Q: What are the two sequences?

A: The target is the ribonuclease P protein component from a Gammaproteobacteria bacterium: MQQQAATSGFPRTSRLLQAKDYRAVFSNARHKASCRFFLVLAIPDESGAARLGLVVSRKNVPGAVQRNRLKRLIRENFRRRQTQLCGASLVVLARKGAHRHPNSALNGKLNKLLDDLLGKMRSTGAAECGTASRESP

The starting design is a 77-residue minibinder: NHGFLSEKERMEILEDLGDHYISRIKRAKRKSKKERLKRLLFELLSGVYEGMLKRSKDKERVKRKFKKFMKRVKKRL

This is the structural model for those sequences.
């Protein structure tokens, strides 16, 4: 279980890079999860990849050290679940004041948000990059 | 199923995107990179705006809010 992020890291193919990718998430968000600290939007990604975009604004999180800390936490949580997130494009926004909370609390919230999204998008809970579900009872 | 974005959340996203990309545009050293980032920003803001229009019953108010927001963005660029 701990190994699933060891070889993949966070390459460019796991990032939302093009305007159309971000636009699709913001215009057509199919799934939302939120708490006081984060807003997560998701749509299906027909390419089969798991991709992540981050929005950590200066207005919400002053201080570059704190912004980098939040980005790292979000990326780590994404990486740990990347196999399960195959077929999804996500955007995570950090909300005002999120940086004032310890890593354990933030990780707990991120795990719950990602689990909620996964449950909504995949009934089987199993996913393979590049292949959609082939199990349908 | 109840997870659609509110107008308040969409305004929050517009402000966050604006702040984030204006900072990147101002720090970019190459003119071509500045222009790419500007196009990216306007595309993203348009996407959020389209979502606001689709879900709003008061489209005139949304248009006015967005026009005011875009004036601020353009002044900062």
């Amino acid at each position: 279980m701990q190994q699933q992020a060891a070889t993949s890291g966070f390459p460019r193919t796991s990032r939302l890079l093009q305007a159309k990718d971000y636009r699709a998430v913001f215009s057509n968000a199919r799934h939302k999860a939120s708490c006081r600290f984060f807003l997560v939007l998701a749509i299906p990604d027909e390419s089969g990849a798991a991709r992540l975009g981050l929005v950590v604004s200066r207005k919400n999180v002053p201080g570059a050290v704190q912004r980098n800390r939040l980005k790292r936490l979000i990326r780590e949580n994404f990486r740990r679940r990347q196999t399960q997130l195959c077929g999804a494009s996500l955007v995570v926004l950090a909300r005002k004041g999120a940086h004032r909370h310890p890593n354990s609390a933030l990780n707990g919230k991120l795990n719950k948000l990602l689990d909620d999204l996964l449950g909504k998008m995949r009934s089987t809970g199993a996913a393979e990059c590049g292949t959609a579900s082939r199990e349908s009872p | 199923n109840h997870g659609f974005l509110s107008e308040k959340e969409r305004m929050e996203i517009l402000e966050d995107l604006g702040d984030h990309y204006i900072s990147r545009i101002k720090r970019a050293k190459r003119k071509s990179k500045k222009e790419r980032l500007k196009r990216l920003l306007f595309e993203l803001l348009s996407g959020v705006y389209e979502g606001m229009l689709k879900r709003s019953k008061d489209k005139e108010r949304v248009k006015r809010k967005f026009k005011k927001f875009m004036k601020r963005v353009k002044k900062r660029l």

Q: Where does it sit?

A: Its first two helices cover a hydrophobic patch formed by the target's Phe26, Leu39 and Leu93, ringed by basic residues such as Arg23, Lys32, Lys59 and Arg95. All structures and binding changes here are computed, not measured.

Q: Is H20M predicted to strengthen or weaken binding?

A: To strengthen it, making this the best design so far. In the binder's first helix, His20 only grazes the target's Val56, whereas methionine lies against Val55, Val56 and Ser57. A flexible, nonpolar chain probably follows that surface better.

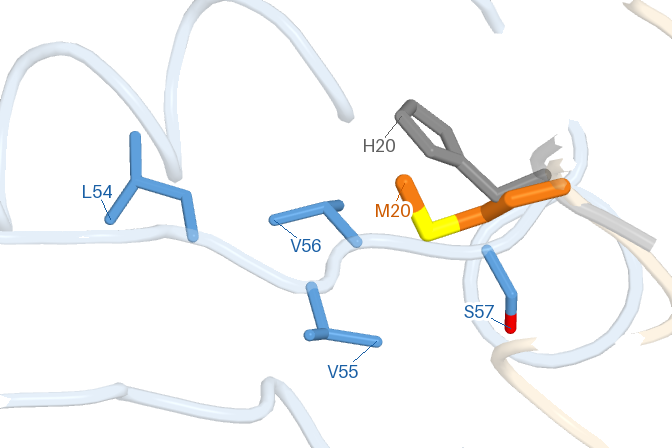
H20M beside the target's Val55, Val56 and Ser57, with the old side chain gray, the new one orange and target residues blue. Throughout, dashed lines are the polar contacts of just the one model drawn; the text goes by what most predictions agree on, which may be fewer bonds.

Q: Does I13T with E43M make a stronger binder or a weaker one?

A: A much weaker one, by prediction. First-helix Ile13 touches the target's Phe26, Leu39 and Leu93; the smaller, polar threonine loses Leu39. Second-helix Met43 gains contact with the target's Ala19 and Lys20. Disturbing the hydrophobic patch is a plausible cause, but neither mutation appears alone.

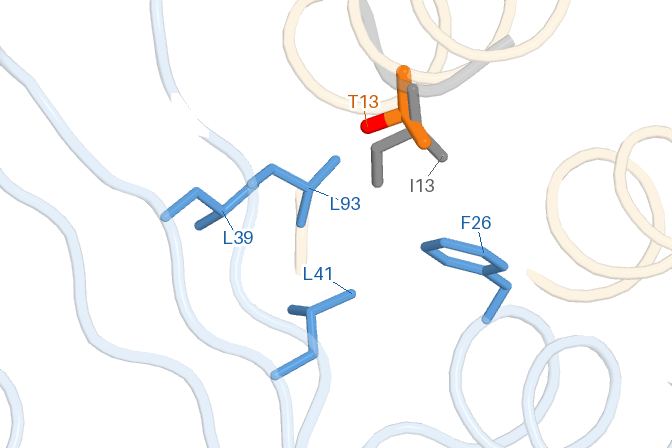
I13T among the target's Phe26, Leu39, Leu41 and Leu93.

Q: With D19W and L40M, does the binder become less sticky?

A: Yes, in the model. First-helix Asp19 hydrogen-bonds to the backbone of the target's Arg58 and Lys59, while tryptophan merely leans on Lys59. In the second helix, methionine also makes less contact than Leu40 with the target's Ala19.

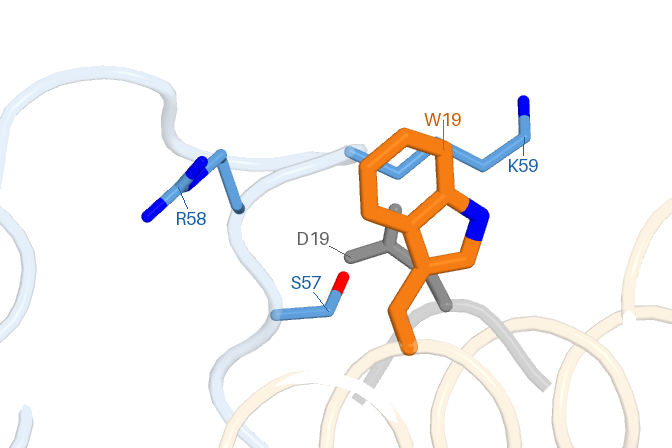
D19W beside the target's Ser57, Arg58 and Lys59.

Q: Would combining E9I, D19Y and S23A give me a better binder?

A: No, a worse one is predicted. All three remove polar links from the first helix: Glu9's salt bridges to the target's Lys32 and Arg95, Asp19's bonds to the target backbone, and Ser23's hydrogen bond to the target's Arg58. Their separate costs are unclear.

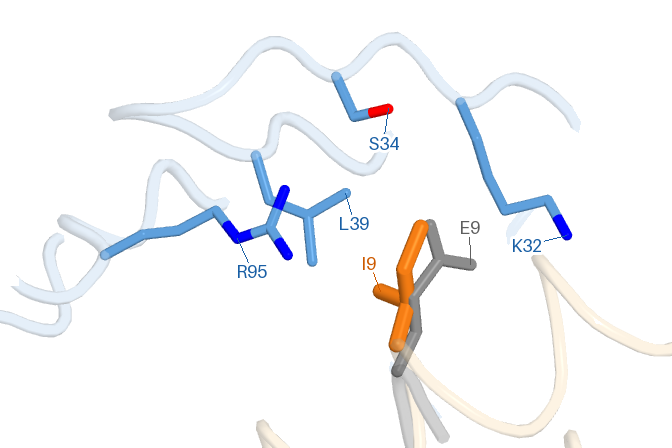
E9I near the target's Lys32, Leu39 and Arg95.

Q: If I drop M20W, do I miss a better binder?

A: No, predicted binding declines sharply. Tryptophan keeps contact with the target's Val55 and reaches Tyr22, but gives up Val56 and Ser57. Its rigid rings seem to fit less well than methionine's chain.

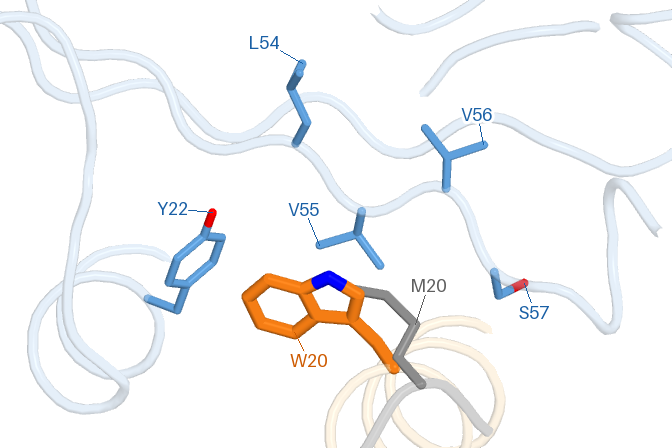
M20W near the target's Tyr22, Val55, Val56 and Ser57.

Q: What's the verdict on D19T?

A: Unfavorable, with weaker predicted binding. Threonine just brushes the target's Lys59, and both backbone hydrogen bonds disappear. This mutation comes alone, so it shows that Asp19 itself matters, probably because its carboxylate accepts bonds from that loop's backbone amides.

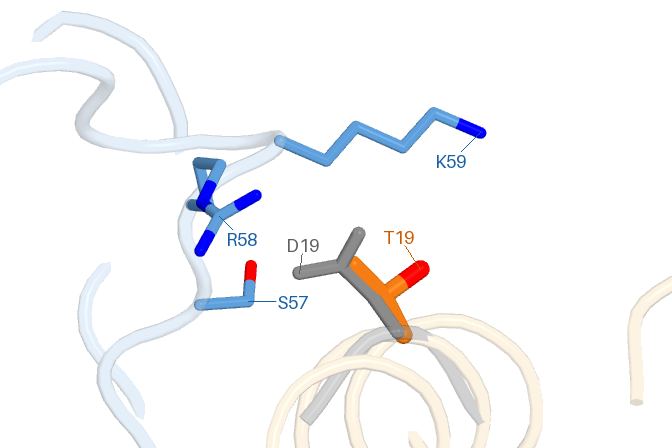
D19T beside the target's Ser57, Arg58 and Lys59.

Q: Is V48Q expected to strengthen or weaken binding?

A: Neither; predicted binding stays about the same. Second-helix Val48 rests against the target's Phe26, which glutamine hardly reaches, so that contact looks dispensable. The design with Val48 stays the best so far.

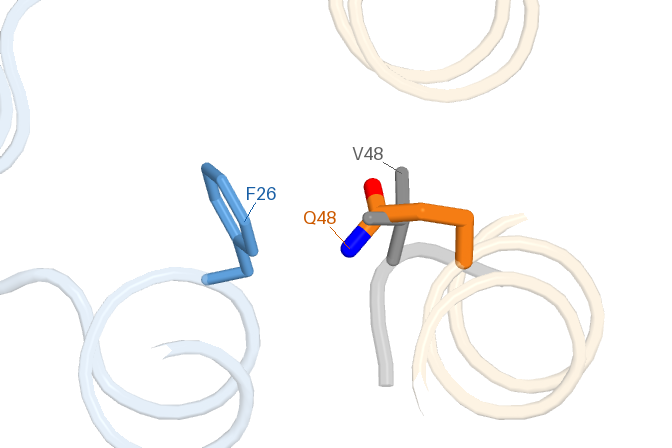
V48Q beside the target's Phe26.

Q: Which describes E12Q with E50Q, stronger or weaker?

A: Weaker, as modelled. First-helix Glu12 forms a salt bridge with the target's Arg95, and second-helix Glu50 with its Arg23. Neither glutamine holds a steady contact. Since the shapes are similar, charge probably matters at one or both positions.

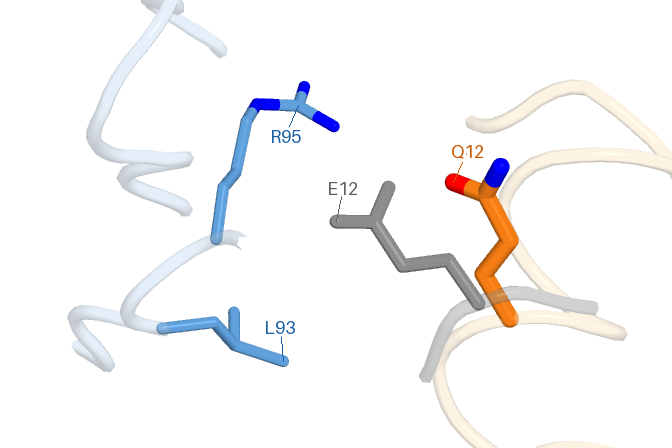
E12Q near the target's Leu93 and Arg95.

Q: Does G3F make the binder less sticky?

A: No, it is predicted to be about equally sticky and is not kept. Gly3, in the binder's opening loop, skims the target's Lys32, and phenylalanine finds no lasting partner.

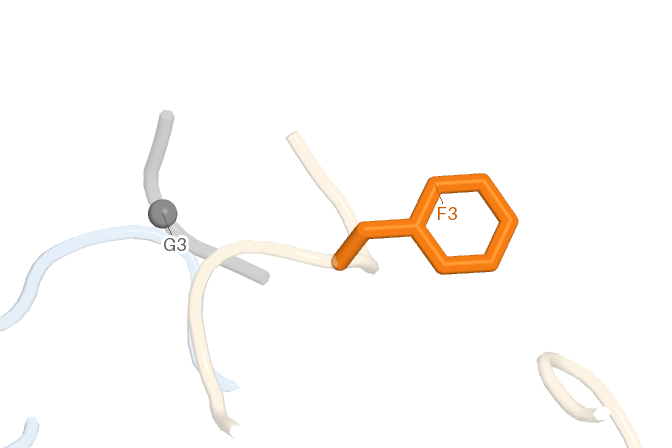
G3F, with the old binder laid onto the new pose and no target residue close enough to draw.

Q: Would ordering D19Q with E43S get me a better binder?

A: No, the model expects a worse one. Ser43 gains hydrogen bonds to the target's Arg23, but Gln19 only rests on its Lys59, without aspartate's backbone bonds. That loss likely outweighs any gain.

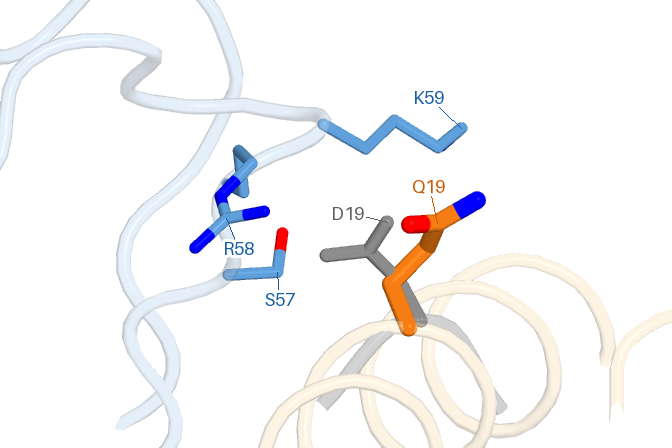
D19Q beside the target's Ser57, Arg58 and Lys59.

Q: If I drop E15D with K75R, do I miss a better binder?

A: Yes, predicted binding improves greatly, and this becomes the best design so far. Their own contacts don't explain it: first-helix residue 15 only grazes the target's Lys59 either way, and third-helix residue 75 has no steady partner. Elsewhere, the binder's Asn1, His2 and Leu17 newly meet the target's Ser34, Lys120 and Val55, respectively.

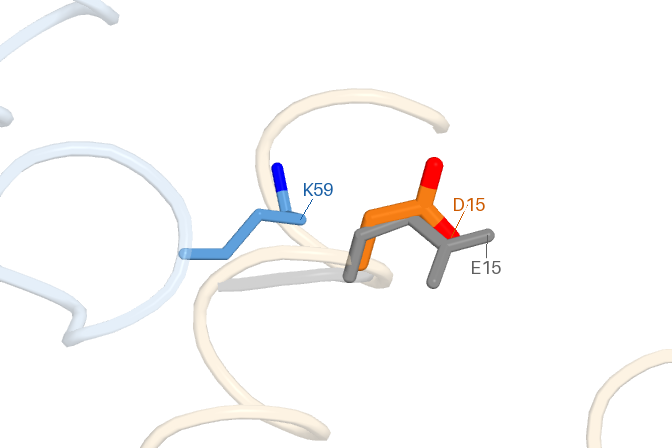
E15D near the target's Lys59.

Q: What's the verdict on M20H, G47F and G51S together?

A: Strongly unfavorable, by prediction. Histidine loosens the contact with the target's Val55, Val56 and Ser57. In the second helix, Phe47 presses on the target's Arg23, Phe26 and Ser27, which glycine only skims, and Ser51 holds no contact. Losing methionine probably contributes, though crowding at 47 might too.

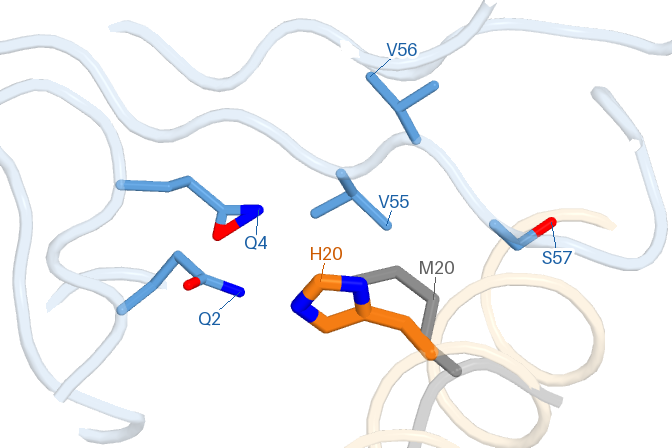
M20H beside the target's Val55, Val56 and Ser57.

Q: Is D16E with D19N predicted to strengthen or weaken binding?

A: To weaken it. In the first helix, Glu16 keeps Asp16's hydrogen bond to the target's Asn60 and adds one to Ser57, but loses the salt bridge to Lys59. Asn19, though shaped like aspartate, loses the bonds to the target backbone, suggesting that charge helps there.

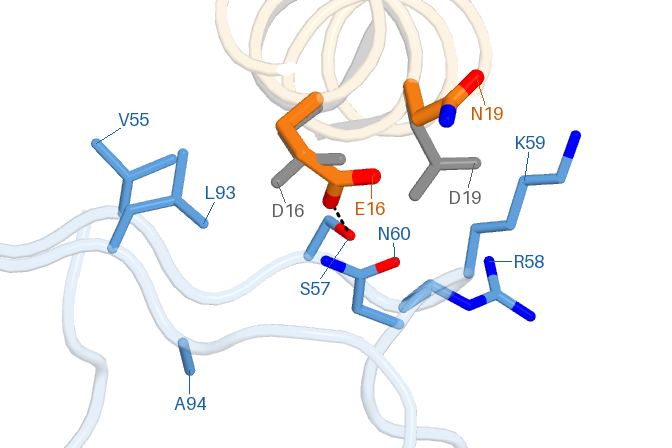
D16E and D19N near the target's Ser57, Arg58, Lys59 and Asn60.

Q: Is L40F with L44F a stronger binder or a weaker one?

A: Far weaker, in the model. The second-helix leucines rest on the target's Ala19, with Leu44 also on Tyr22. The phenylalanines spread further, reaching its Gln18, Arg23 and Phe26, yet the binder's Arg10 loses its hydrogen bond to the Phe26 backbone. The added bulk may shift the binder.

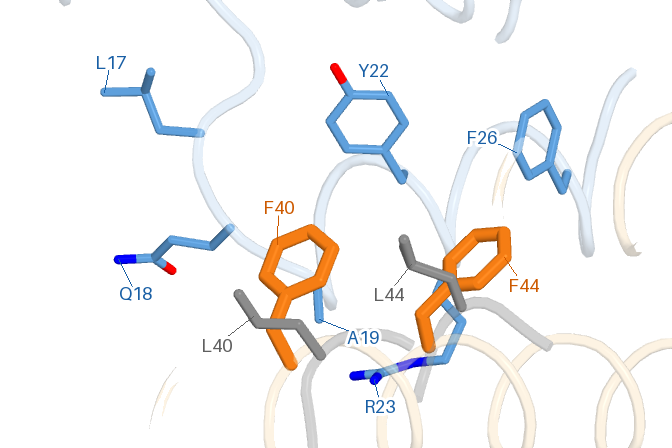
L40F and L44F against the target's Gln18, Ala19, Tyr22, Arg23 and Phe26.

Q: With G3N, L5P and D16S, does the binder become less sticky?

A: No, it is predicted to be stickier, giving a new best design so far. In the opening loop, Asn3 adds a backbone bond to the target's His31, and Pro5 trades the target's Leu39 for Ala29, perhaps stiffening the loop. Ser16 keeps only the bond to the target's Asn60, while the binder's Ile13 gains its Leu41. No single mutation can take the credit.

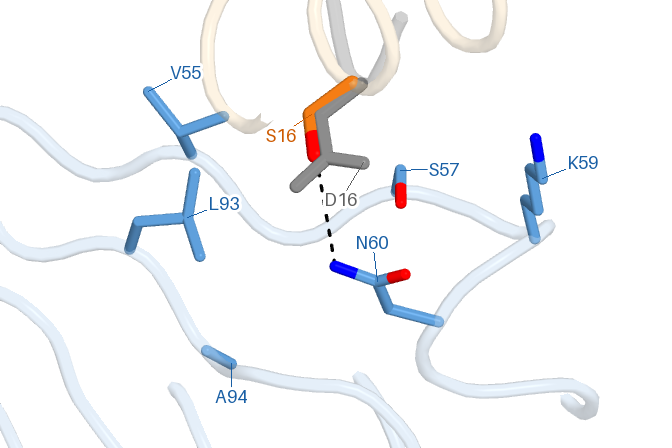
D16S near the target's Ser57, Lys59, Asn60 and Leu93.

Q: Would ordering E43D give me a better binder?

A: No, a roughly equivalent one is predicted, so Glu43 stays. Aspartate gains a salt bridge to the target's Arg23, but the binder's Gly47, Glu50 and Lys54 lose hydrogen bonds to its Ser27. These changes may cancel.

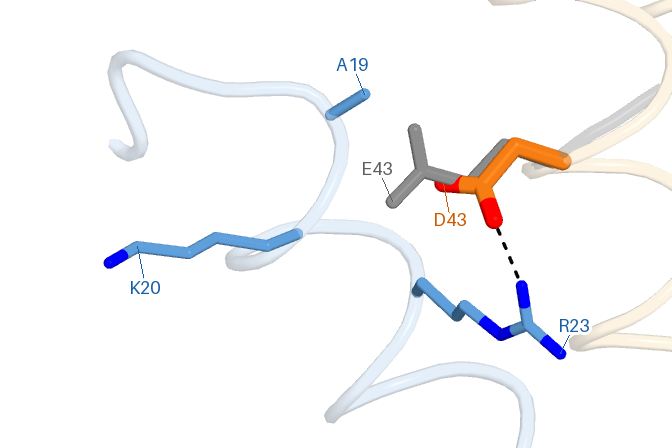
E43D near the target's Ala19, Lys20 and Arg23.

Q: Which design is best overall?

A: The one carrying G3N, L5P, E15D, D16S, H20M and K75R, predicted to bind far better than the start: NHNFPSEKERMEILDSLGDMYISRIKRAKRKSKKERLKRLLFELLSGVYEGMLKRSKDKERVKRKFKKFMKRVKRRL

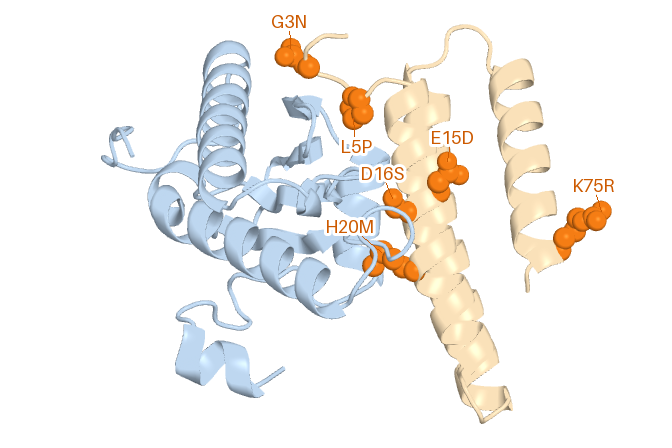
The final complex, with the target pale blue, the binder pale orange and side chains that differ from the start as orange spheres.

Q: What does this target want from a binder?

A: The predictions most clearly favor aspartate at binder position 19, bonding to the backbone of the target's Arg58 and Lys59, and methionine at 20, along its Val55 to Ser57. With less certainty, since these change only in combination, they favor isoleucine at 13 on the hydrophobic patch and glutamates at 9, 12 and 50 facing the target's Lys32, Arg95 and Arg23. They also favor Asp15 with Arg75, and Asn3 with Pro5 and Ser16, as groups.

They argue against replacing Asp19, putting a ring at 20, enlarging both Leu40 and Leu44 to phenylalanine, or neutralizing Glu12 and Glu50 together. Touching more of the target does not by itself improve predicted binding.